The binder covers a mostly helical surface of pyridoxal phosphate homeostasis protein, where a run of acidic side chains lies among glutamines and small hydrophobic patches. It is a nanobody of 120 residues. None of the designs here has been made or tested, and every structure and binding effect is a computed prediction.

Target sequence: MRERLATVRQRIGQAALQAGRQPGEITLIGVSKFFTAEKAIAAVNLGLADLGENRVQEMLPKIEQLARLDLHPRWHLIGTLQKNKVRQVIGRVHLIHSADSMALLAEINQRSIMAGLVSEVLIQVNTAGEITKHGFEPEQLADAVEQVLQMPGILLRGLMTMAPLLENPDETLPIFSQTRELFCQISKHVAQHPDFNVLSMGMSHDYLQAIRCGATHVRIGTAIFGPRL

Starting nanobody: EVQLVESGGGVVQPGGSLRLSCAASGFSVLLSSLYWYRQAAGIERELIARISWDDSTDYVDSVKGRFTISRDNSENTMYLQMNSLRAEDTGLYYCAKRDSLSPSREPDIWGQGTLVTVSS

Backbone model:
């Protein structure tokens, strides 16, 4: 794990410099889904400050296990969030990346208000154009952002996207470039909201391409934790 | 409240030019799909120009090459530049917006219209 994490950090830093950016601009999220709590603990003890999980039922026990050891990484929910699971997540995570419908955003808003807190959220956008992918279509973003900015239970932090797994990761560049353009256009529109500053894109196969296109957060699993089996 | 307000209509000679404006309030023209329609007397309202969220444009054949749809995000305004105007361009011009969160693909937000008269 130590060597894998060092290699990923070195590659992130090199990609950032090649794109005219500072390495510290990029947040590395370790995707711990389907890995044991012991592996998550080892990653945090190696200085990984951010962990990502897809499933609420896997994430919550890991949060508790790490907390018993006085380990408090920033937890990111990066997979599909069902409305009936929102109540369990509110107040337990640093950032929800996977807000993919107005119905889900309304539920997060309502549950956060009821709990007396504000949830930090990214809007998931489908720039890949796949019918089976989750996320708002690009043409929906302006209307969705306008409505979300009226939700007192939500702090809108930016956008998330997922590219398909492609044999040549350079084929993801149009997807990430389009997402960067959307992010920049919305940032200008909401300039009075300085917390709109997260662009979450890039995974184990394409994070270098995502960094070239301006990603602020990359979500890396197997390149850190090894193969799942 | 979501509103669209057209302006810039008037009387112009054939071959002349006009620029119509569509001021938006209650939403951003940024990343919106926006439309110009026109209605001549005795004819149903027809789509003449569209600007998509990515700034791609589409025109009906009768105005292609003469009309240009555009938007200015800093003024929150859409425009229709109309050149080489003809008598058949006379009519009431509407700007429109589709609610992109609705399953309907038809516009549901309309301006009041601005009158363009092309006459000698």
């Amino acid at each position: 794990m130590r060597e894998r994490l060092a290699t990923v950090r070195q590659r992130i830093g090199q990609a950032a410099l090649q794109a005219g950016r500072q390495p510290g601009e990029i947040t590395l999220i370790g995707v711990s889904k389907f890995f044991t709590a012991e592996k998550a603990i080892a990653a945090v003890n190696l200085g990984l400050a951010d962990l990502g999980e897809n499933r609420v039922q896997e994430m919550l026990p890991k949060i508790e296990q790490l907390a018993r050891l006085d380990l408090h990484p920033r937890w990111h929910l990066i997979g599909t969030l069902q409305k009936n699971k929102v109540r369990q997540v509110i107040g337990r995570v640093h950032l929800i990346h996977s807000a993919d419908s107005m119905a889900l955003l309304a539920e997060i808003n309502q549950r956060s208000i009821m709990a007396g807190l504000v949830s930090e959220v990214l809007i998931q956008v489908n720039t890949a154009g796949e019918i089976t992918k989750h996320g708002f279509e690009p043409e929906q973003l302006a209307d969705a952002v306008e409505q979300v900015l009226q939700m007192p239970g939500i702090l809108l932090r930016g956008l998330m996207t997922m590219a398909p797994l492609l044999e040549n990761p350079d084929e993801t560049l149009p997807i990430f470039s389009q997402t960067r353009e959307l992010f920049c256009q919305i940032s200008k529109h909401v300039a009075q909201h300085p917390d709109f500053n997260v662009l979450s894109m890039g995974m184990s196969h394409d994070y270098l391409q995502a960094i070239r296109c301006g990603a602020t957060h990359v979500r890396i699993g197997t390149a850190i934790f090894g193969p799942r089996l | 409240e979501v509103q669209l307000v057209e302006s810039g209509g008037g009387v112009v000679q054939p071959g002349g030019s006009l620029r119509l404006s569509c001021a938006a309030s209650g939403f951003s023209v940024l990343l919106s799909s926006l439309y110009w329609y026109r209605q001549a007397a005795g004819i149903e309202r027809e789509l003449i120009a569209r600007i998509s969220w990515d700034d791609s444009t589409d025109y009906v054949d009768s105005v292609k090459g003469r009309f240009t749809i555009s938007r200015d995000n800093s003024e929150n305004t859409m425009y229709l530049q109309m050149n080489s105007l003809r008598a058949e361009d006379t009519g009431l011009y509407y700007c429109a917006k589709r609610d992109s969160l609705s399953p309907s693909r038809e516009p549901d937000i309309w301006g009041q219209g601005t009158l363009v008269t092309v006459s000698s």

Residues are numbered sequentially along each chain rather than by an antibody scheme. In the starting model, Leu30 of the binder's CDR1 loop rests on the target's Gln185 and His189, and neighbouring Leu31 lies against the target's Leu182 and Ile186. Trp53 of CDR2 covers the target's Pro138, Glu139, Gln178 and Leu182. In CDR3, Lys97 and Arg98 form salt bridges with the target's Asp143 and Glu139, respectively. Further along that loop, Ser100 hydrogen-bonds to the target's Glu139, Gln140 and Asp143, and Leu101 sits among the target's Met102, Phe136, Gln140 and Asp143.

Each round makes one swap in the current lead, meaning the best design so far.

Round 1 puts asparagine in place of Asp99, in CDR3; relative to the starting design, predicted binding improves. The aspartate holds its negative charge close to the target's Asp143, which is also negative, whereas the asparagine only brushes that residue. Because asparagine has nearly the same shape but no charge, the gain probably comes from relieving repulsion. The Asn99 design becomes the current lead.

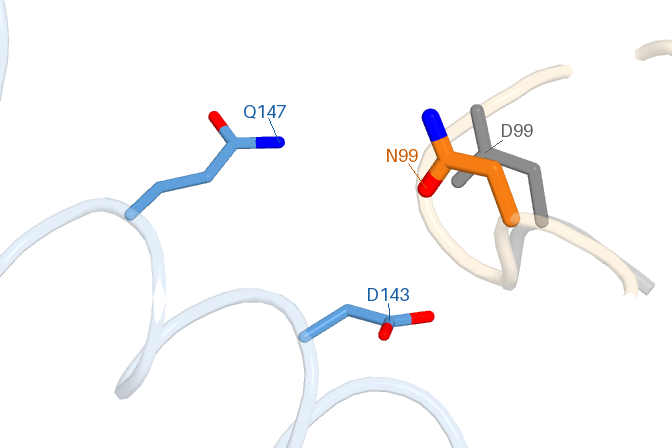
Asparagine (orange) in place of the binder's Asp99 (gray), with the target's Asp143 and Gln147 in blue. In every panel, a dashed line is a polar contact in that particular model; some don't hold up in repeat predictions, and the text doesn't count them.

In round 2, leucine in place of Asn99 is predicted to hurt binding badly. The asparagine makes only glancing contact with the target's Asp143, yet with leucine the nanobody cannot be placed reliably on the target. So slight a contact does not explain so large a loss, though the loop may need a small polar residue here to keep its shape. Asn99 stays.

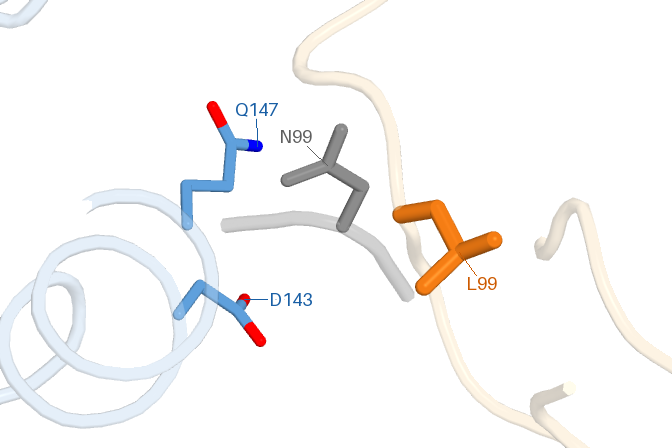
Leucine in place of Asn99, laid onto the earlier design's pose, with the target's Asp143 and Gln147.

Carrying valine in place of Leu30, in CDR1, the binder of round 3 is expected to bind much like the current lead. Leucine rests on the target's Gln185, which the shorter valine hardly reaches. Next door, the binder's Leu31 gains contact with the target's Ala142 and loses it with Leu182. These small shifts appear to cancel, and Leu30 is kept.

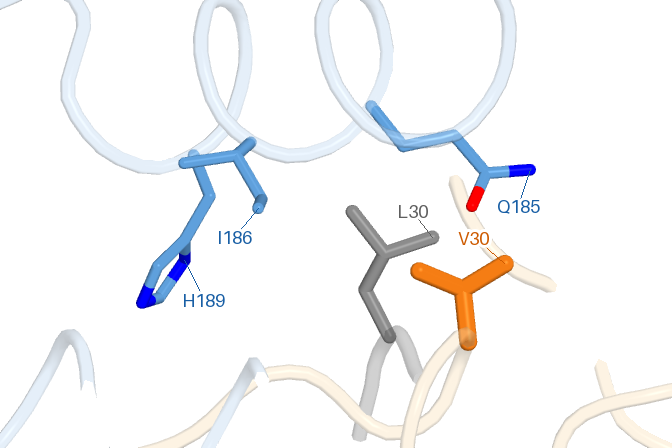
Valine in place of Leu30, with the target's Gln185, Ile186 and His189.

Round 4 tries phenylalanine in place of Leu30. The computed outcome for binding is essentially no change. In the current lead the leucine leans on the target's Gln185, while the larger ring also spreads over Ala142, Ile186 and His189. However, the binder's Leu31 loses its own hold on the target's Ile186, so the ring may partly be taking over its neighbour's work. A wider footprint for one residue need not improve the whole interface, and the swap is set aside.

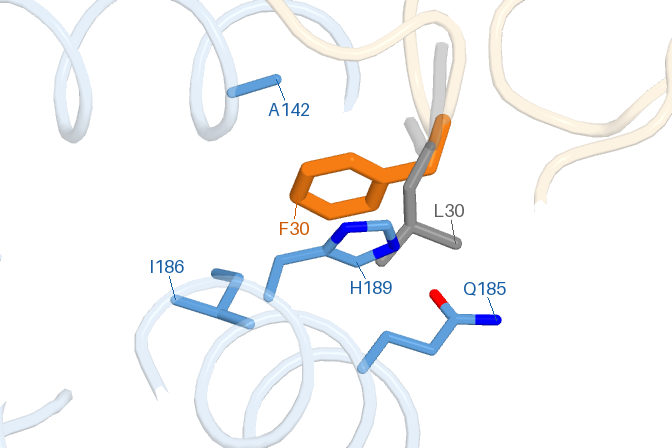
Phenylalanine in place of Leu30, with the target's Ala142, Gln185, Ile186 and His189.

After round 5 puts arginine in place of Ser32, also in CDR1, the binder is predicted to bind tighter. Serine just grazes the target's Ala142. Arginine lays its long side chain against Ala142 and Asp143 and forms salt bridges with Asp143 and Glu146. Bringing a positive charge to this acidic stretch of helix seems to outweigh a lost contact between the binder's Ser28 and the target's His189. Arg32 is carried forward alongside Asn99.

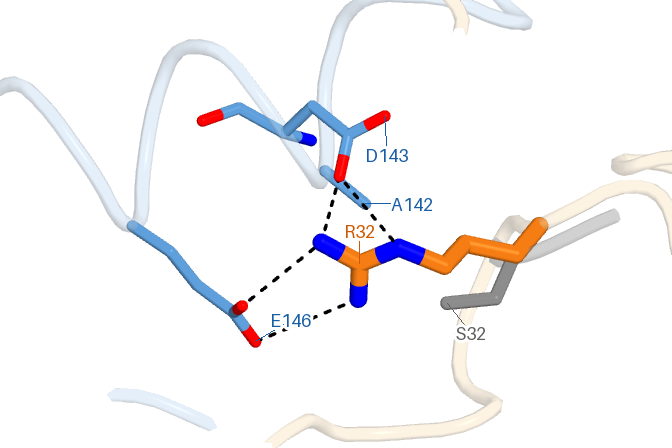
Arginine in place of Ser32, with the target's Ala142, Asp143 and Glu146.

Round 6 puts arginine in place of Leu101, in CDR3; relative to the current lead, modelled binding deteriorates sharply. The leucine nestles among the target's Met102, Phe136, Gln140, Asp143 and Ala144, and the arginine variant yields no trustworthy bound arrangement. Although an aspartate borders this pocket, methionine, phenylalanine and alanine give it an oily lining that probably cannot accommodate a long, charged side chain. Leu101 stays.

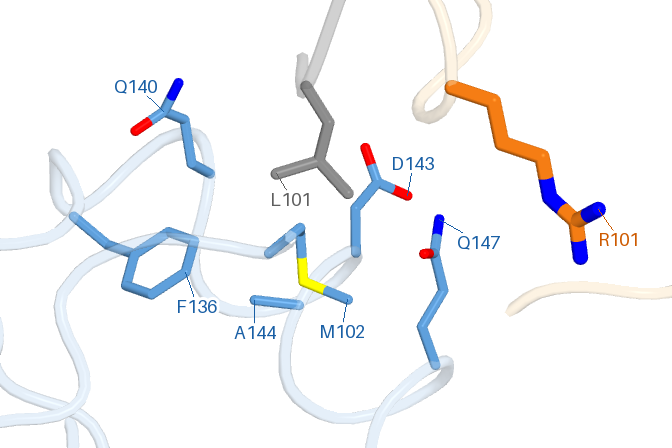
Arginine in place of Leu101, laid onto the earlier design's pose, with the target's Met102, Phe136, Gln140, Asp143, Ala144 and Gln147.

In round 7, tryptophan in place of Leu101 hurts predicted binding. The tryptophan touches the same target residues as the leucine, but the binder's Ser100 loses its backbone hydrogen bond to the target's Asp143, and the binder's Leu31 comes away from the target's Gln185. A reasonable inference is that the bulky ring fits only by nudging the rest of the binder out of position. The current lead keeps its leucine.

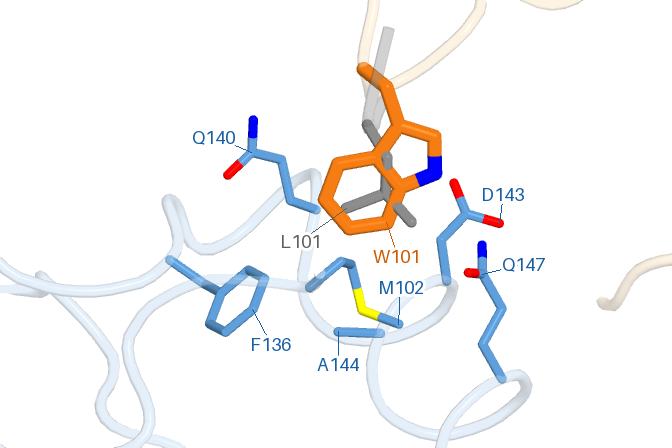
Tryptophan in place of Leu101, with the target's Met102, Phe136, Gln140, Asp143, Ala144 and Gln147.

Carrying glutamate in place of Ser33, in CDR1, the binder of round 8 is expected to bind better than the current lead. The serine has no lasting contact with the target, and the glutamate comes close to the target's Glu139, a pairing of like charges that would normally be a cost. Meanwhile, the binder's Arg32 gains a hydrogen bond to the backbone of the target's Ala142. The glutamate's own contact does not explain the improvement, though it may help by positioning that arginine. Glu33 joins the current lead.

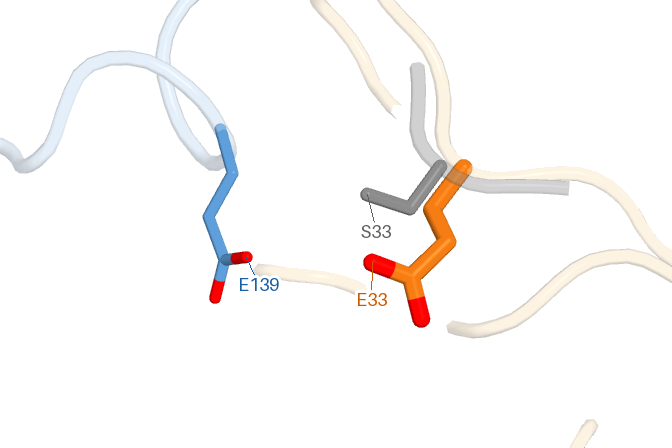
Glutamate in place of Ser33, with the target's Glu139.

Round 9 tries asparagine in place of Leu30. The predicted outcome for binding is a decline. Leucine now lies across the target's Gln185 and His189, and asparagine keeps only the contact with His189. The two side chains are similar in size, and the smaller valine is tolerated in round 3, so the likelier cause is the loss of hydrophobic character. The swap is dropped.

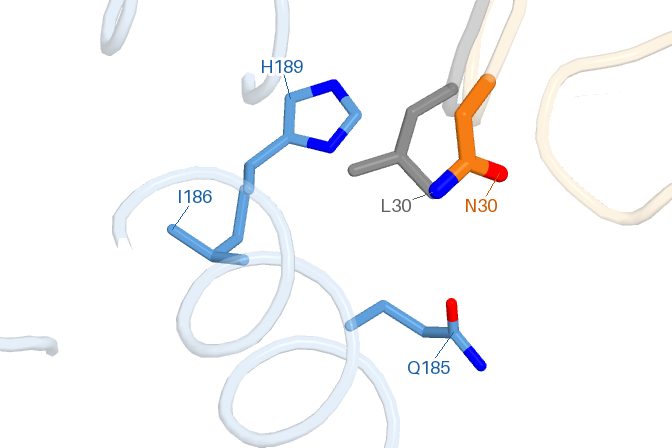
Asparagine in place of Leu30, with the target's Gln185, Ile186 and His189.

After round 10 puts isoleucine in place of Leu30, the binder is predicted to bind about as before. Isoleucine covers the target's Gln185 and His189 just as leucine does. The binder's Arg32 gives up its hydrogen bond to the target's Ala142 backbone and its packing against Asp143, at no evident net cost. Position 30 seems to accept hydrophobic side chains of varied shape, and Leu30 remains.

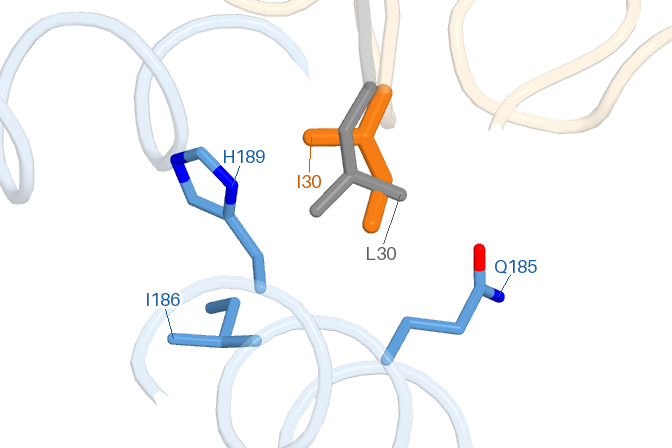
Isoleucine in place of Leu30, with the target's Gln185, Ile186 and His189.

Round 11 puts aspartate in place of Leu101; relative to the current lead, computed binding deteriorates severely. Leucine fills the pocket by the target's Met102 and Phe136, whereas the aspartate variant has no dependable position on the target. Aspartate would have to shed its water to enter that pocket and would then sit beside the target's Asp143, both plausible penalties. With either charge faring poorly here, Leu101 is retained.

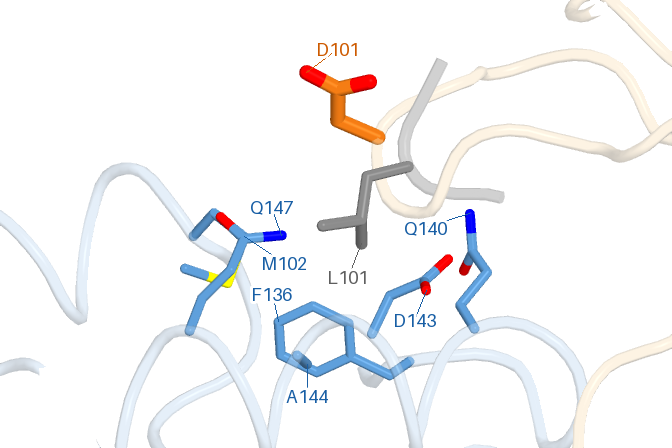
Aspartate in place of Leu101, laid onto the earlier design's pose, with the target's Met102, Phe136, Gln140, Asp143, Ala144 and Gln147.

In round 12, tyrosine in place of Phe27, in CDR1, is predicted to help binding. Phenylalanine skims the target's Glu146, and tyrosine, with its added hydroxyl, skims both Asp143 and Glu146. The binder also loses a backbone hydrogen bond from its Ser28 to the target's Glu146 and the salt bridge from its Lys97 to the target's Asp143. A hydroxyl may suit these acidic surroundings, but the contacts do not account for the gain. Tyr27 is carried forward.

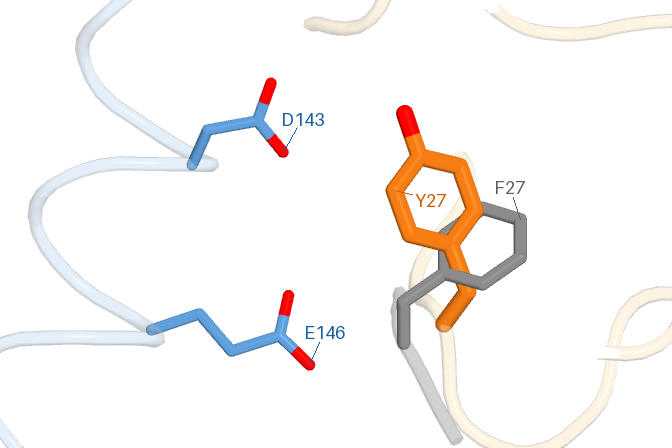
Tyrosine in place of Phe27, with the target's Asp143 and Glu146.

Carrying valine in place of Leu101, the binder of round 13 is expected to bind worse than the current lead. At this stage the leucine reaches the target's Gln147 as well as Met102, Phe136, Gln140, Asp143 and Ala144. Valine keeps the others but falls short of Gln147. It is still hydrophobic, but with one carbon fewer it probably fills the pocket less completely. Leu101 stays.

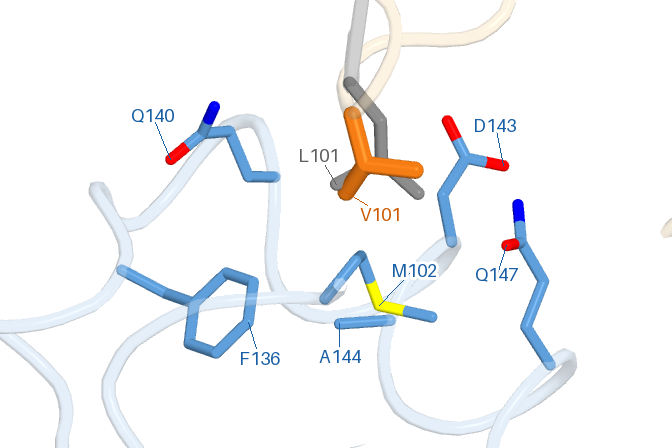
Valine in place of Leu101, with the target's Met102, Phe136, Gln140, Asp143, Ala144 and Gln147.

Round 14 tries arginine in place of Ser28, in CDR1. The modelled outcome for binding is a decline. Serine lightly touches the target's His189, and arginine adds only a faint contact with Glu146, with no salt bridge. The contacts leave the loss unexplained, but the contrast with the binder's Arg32 suggests that a positive charge must be placed well enough to pair with an acid. Ser28 is kept.

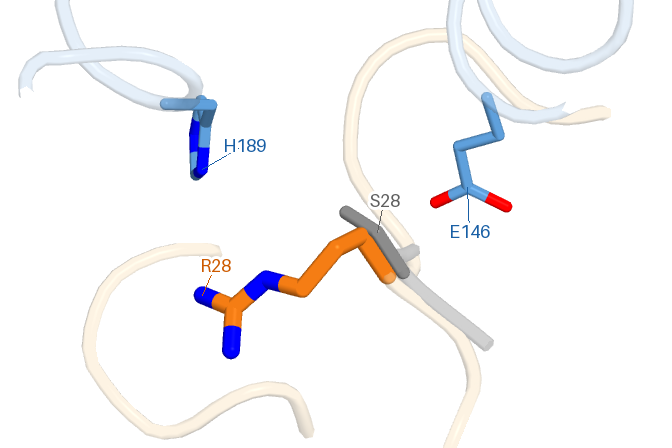
Arginine in place of Ser28, with the target's Glu146 and His189.

After round 15 puts threonine in place of Leu101, the binder is predicted to bind far more loosely. Threonine still lies against the target's Met102, Asp143 and Ala144 and makes a hydrogen bond to Gln147, but it lacks leucine's packing against Phe136 and Gln140. Threonine is shaped like valine, with a hydroxyl where valine has a methyl, so its steeper loss points to a cost of polarity on top of short reach. The swap is not adopted.

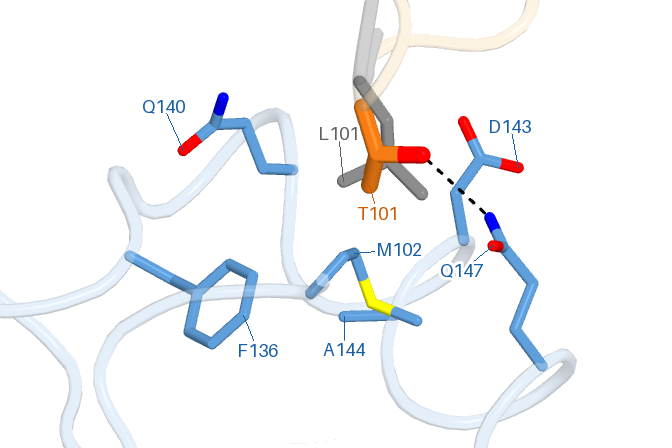
Threonine in place of Leu101, with the target's Met102, Phe136, Gln140, Asp143, Ala144 and Gln147.

Round 16 puts isoleucine in place of Arg32; relative to the current lead, predicted binding deteriorates greatly. The salt bridges to the target's Asp143 and Glu146 vanish, leaving only a light touch on Ala142, and the binder's Trp53 loses contact with the target's Gln178. Other binder residues step in: Tyr27 hydrogen-bonds to the target's Asp143 and settles against Glu146, and Lys97 regains its salt bridge to Asp143. These gains apparently cannot replace the arginine, which stays.

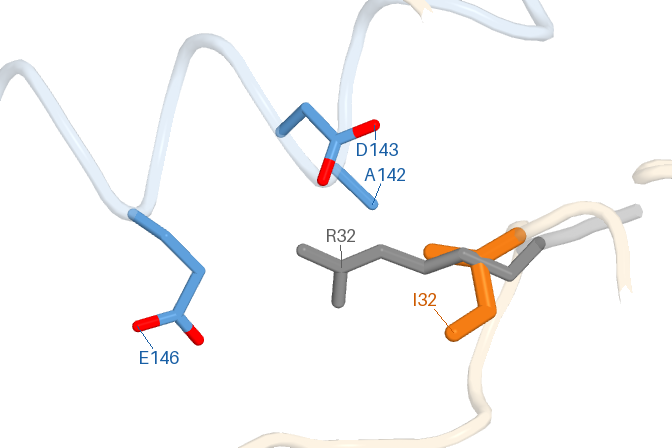
Isoleucine in place of Arg32, with the target's Ala142, Asp143 and Glu146.

In round 17, lysine in place of Asn99 is predicted to hurt binding severely. Asparagine brushes the target's Asp143, but lysine, despite its complementary charge, finds no stable partner on the target. The binder's adjacent Ser100 loses its hydrogen bonds to the target's Glu139 backbone and to Gln140, along with its packing against Gln140. Together with the leucine result in round 2, this suggests that a larger side chain at position 99 disturbs the way CDR3 sits. Asn99 is retained.

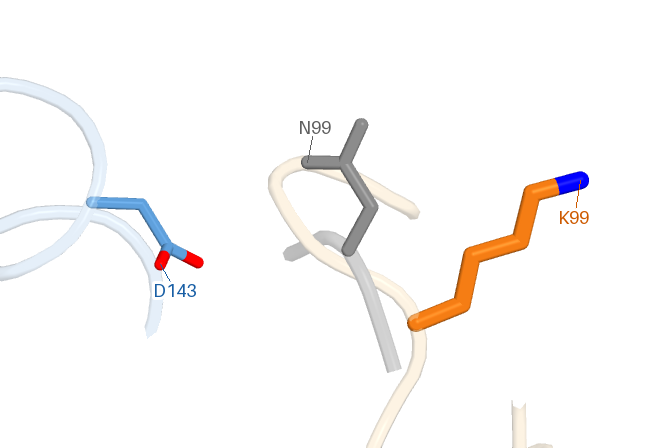
Lysine in place of Asn99, with the target's Asp143.

The best design overall is the one from round 12, which is predicted to bind far better than the start and has a confidently modelled interface. It carries tyrosine in place of Phe27, arginine in place of Ser32, glutamate in place of Ser33 and asparagine in place of Asp99.

Final nanobody: EVQLVESGGGVVQPGGSLRLSCAASGYSVLLRELYWYRQAAGIERELIARISWDDSTDYVDSVKGRFTISRDNSENTMYLQMNSLRAEDTGLYYCAKRNSLSPSREPDIWGQGTLVTVSS

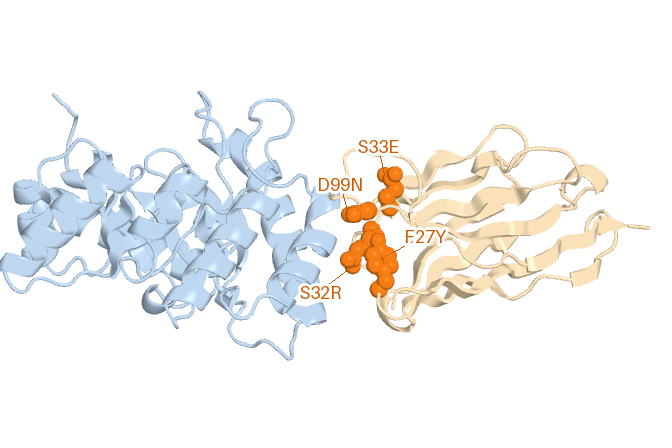
The whole final complex, with the target in pale blue, the binder in pale orange and the side chains that differ from the start as orange spheres.

Against this target, the predictions favor a binder anchored at positions 101 and 32. Leucine at 101 best suits the pocket around the target's Met102 and Phe136: a larger or smaller hydrophobic residue does worse, and a polar or charged one far worse. Arginine at 32 supplies the reach and positive charge to pair with the target's Asp143 and Glu146. The binder's Leu31 and Trp53 add hydrophobic packing and its Ser100 adds hydrogen bonds, though no alternatives to these are tried.

Around that core, the predictions favor small, neutral asparagine at binder position 99 and a hydrophobic residue at 30, where shape matters little. They also favor tyrosine at 27 and glutamate at 33, for less certain reasons. They argue against an acidic or bulky residue at 99, polar asparagine at 30, and adding positive charge merely because the surface is acidic, since doing so at 28, 99 or 101 weakens predicted binding.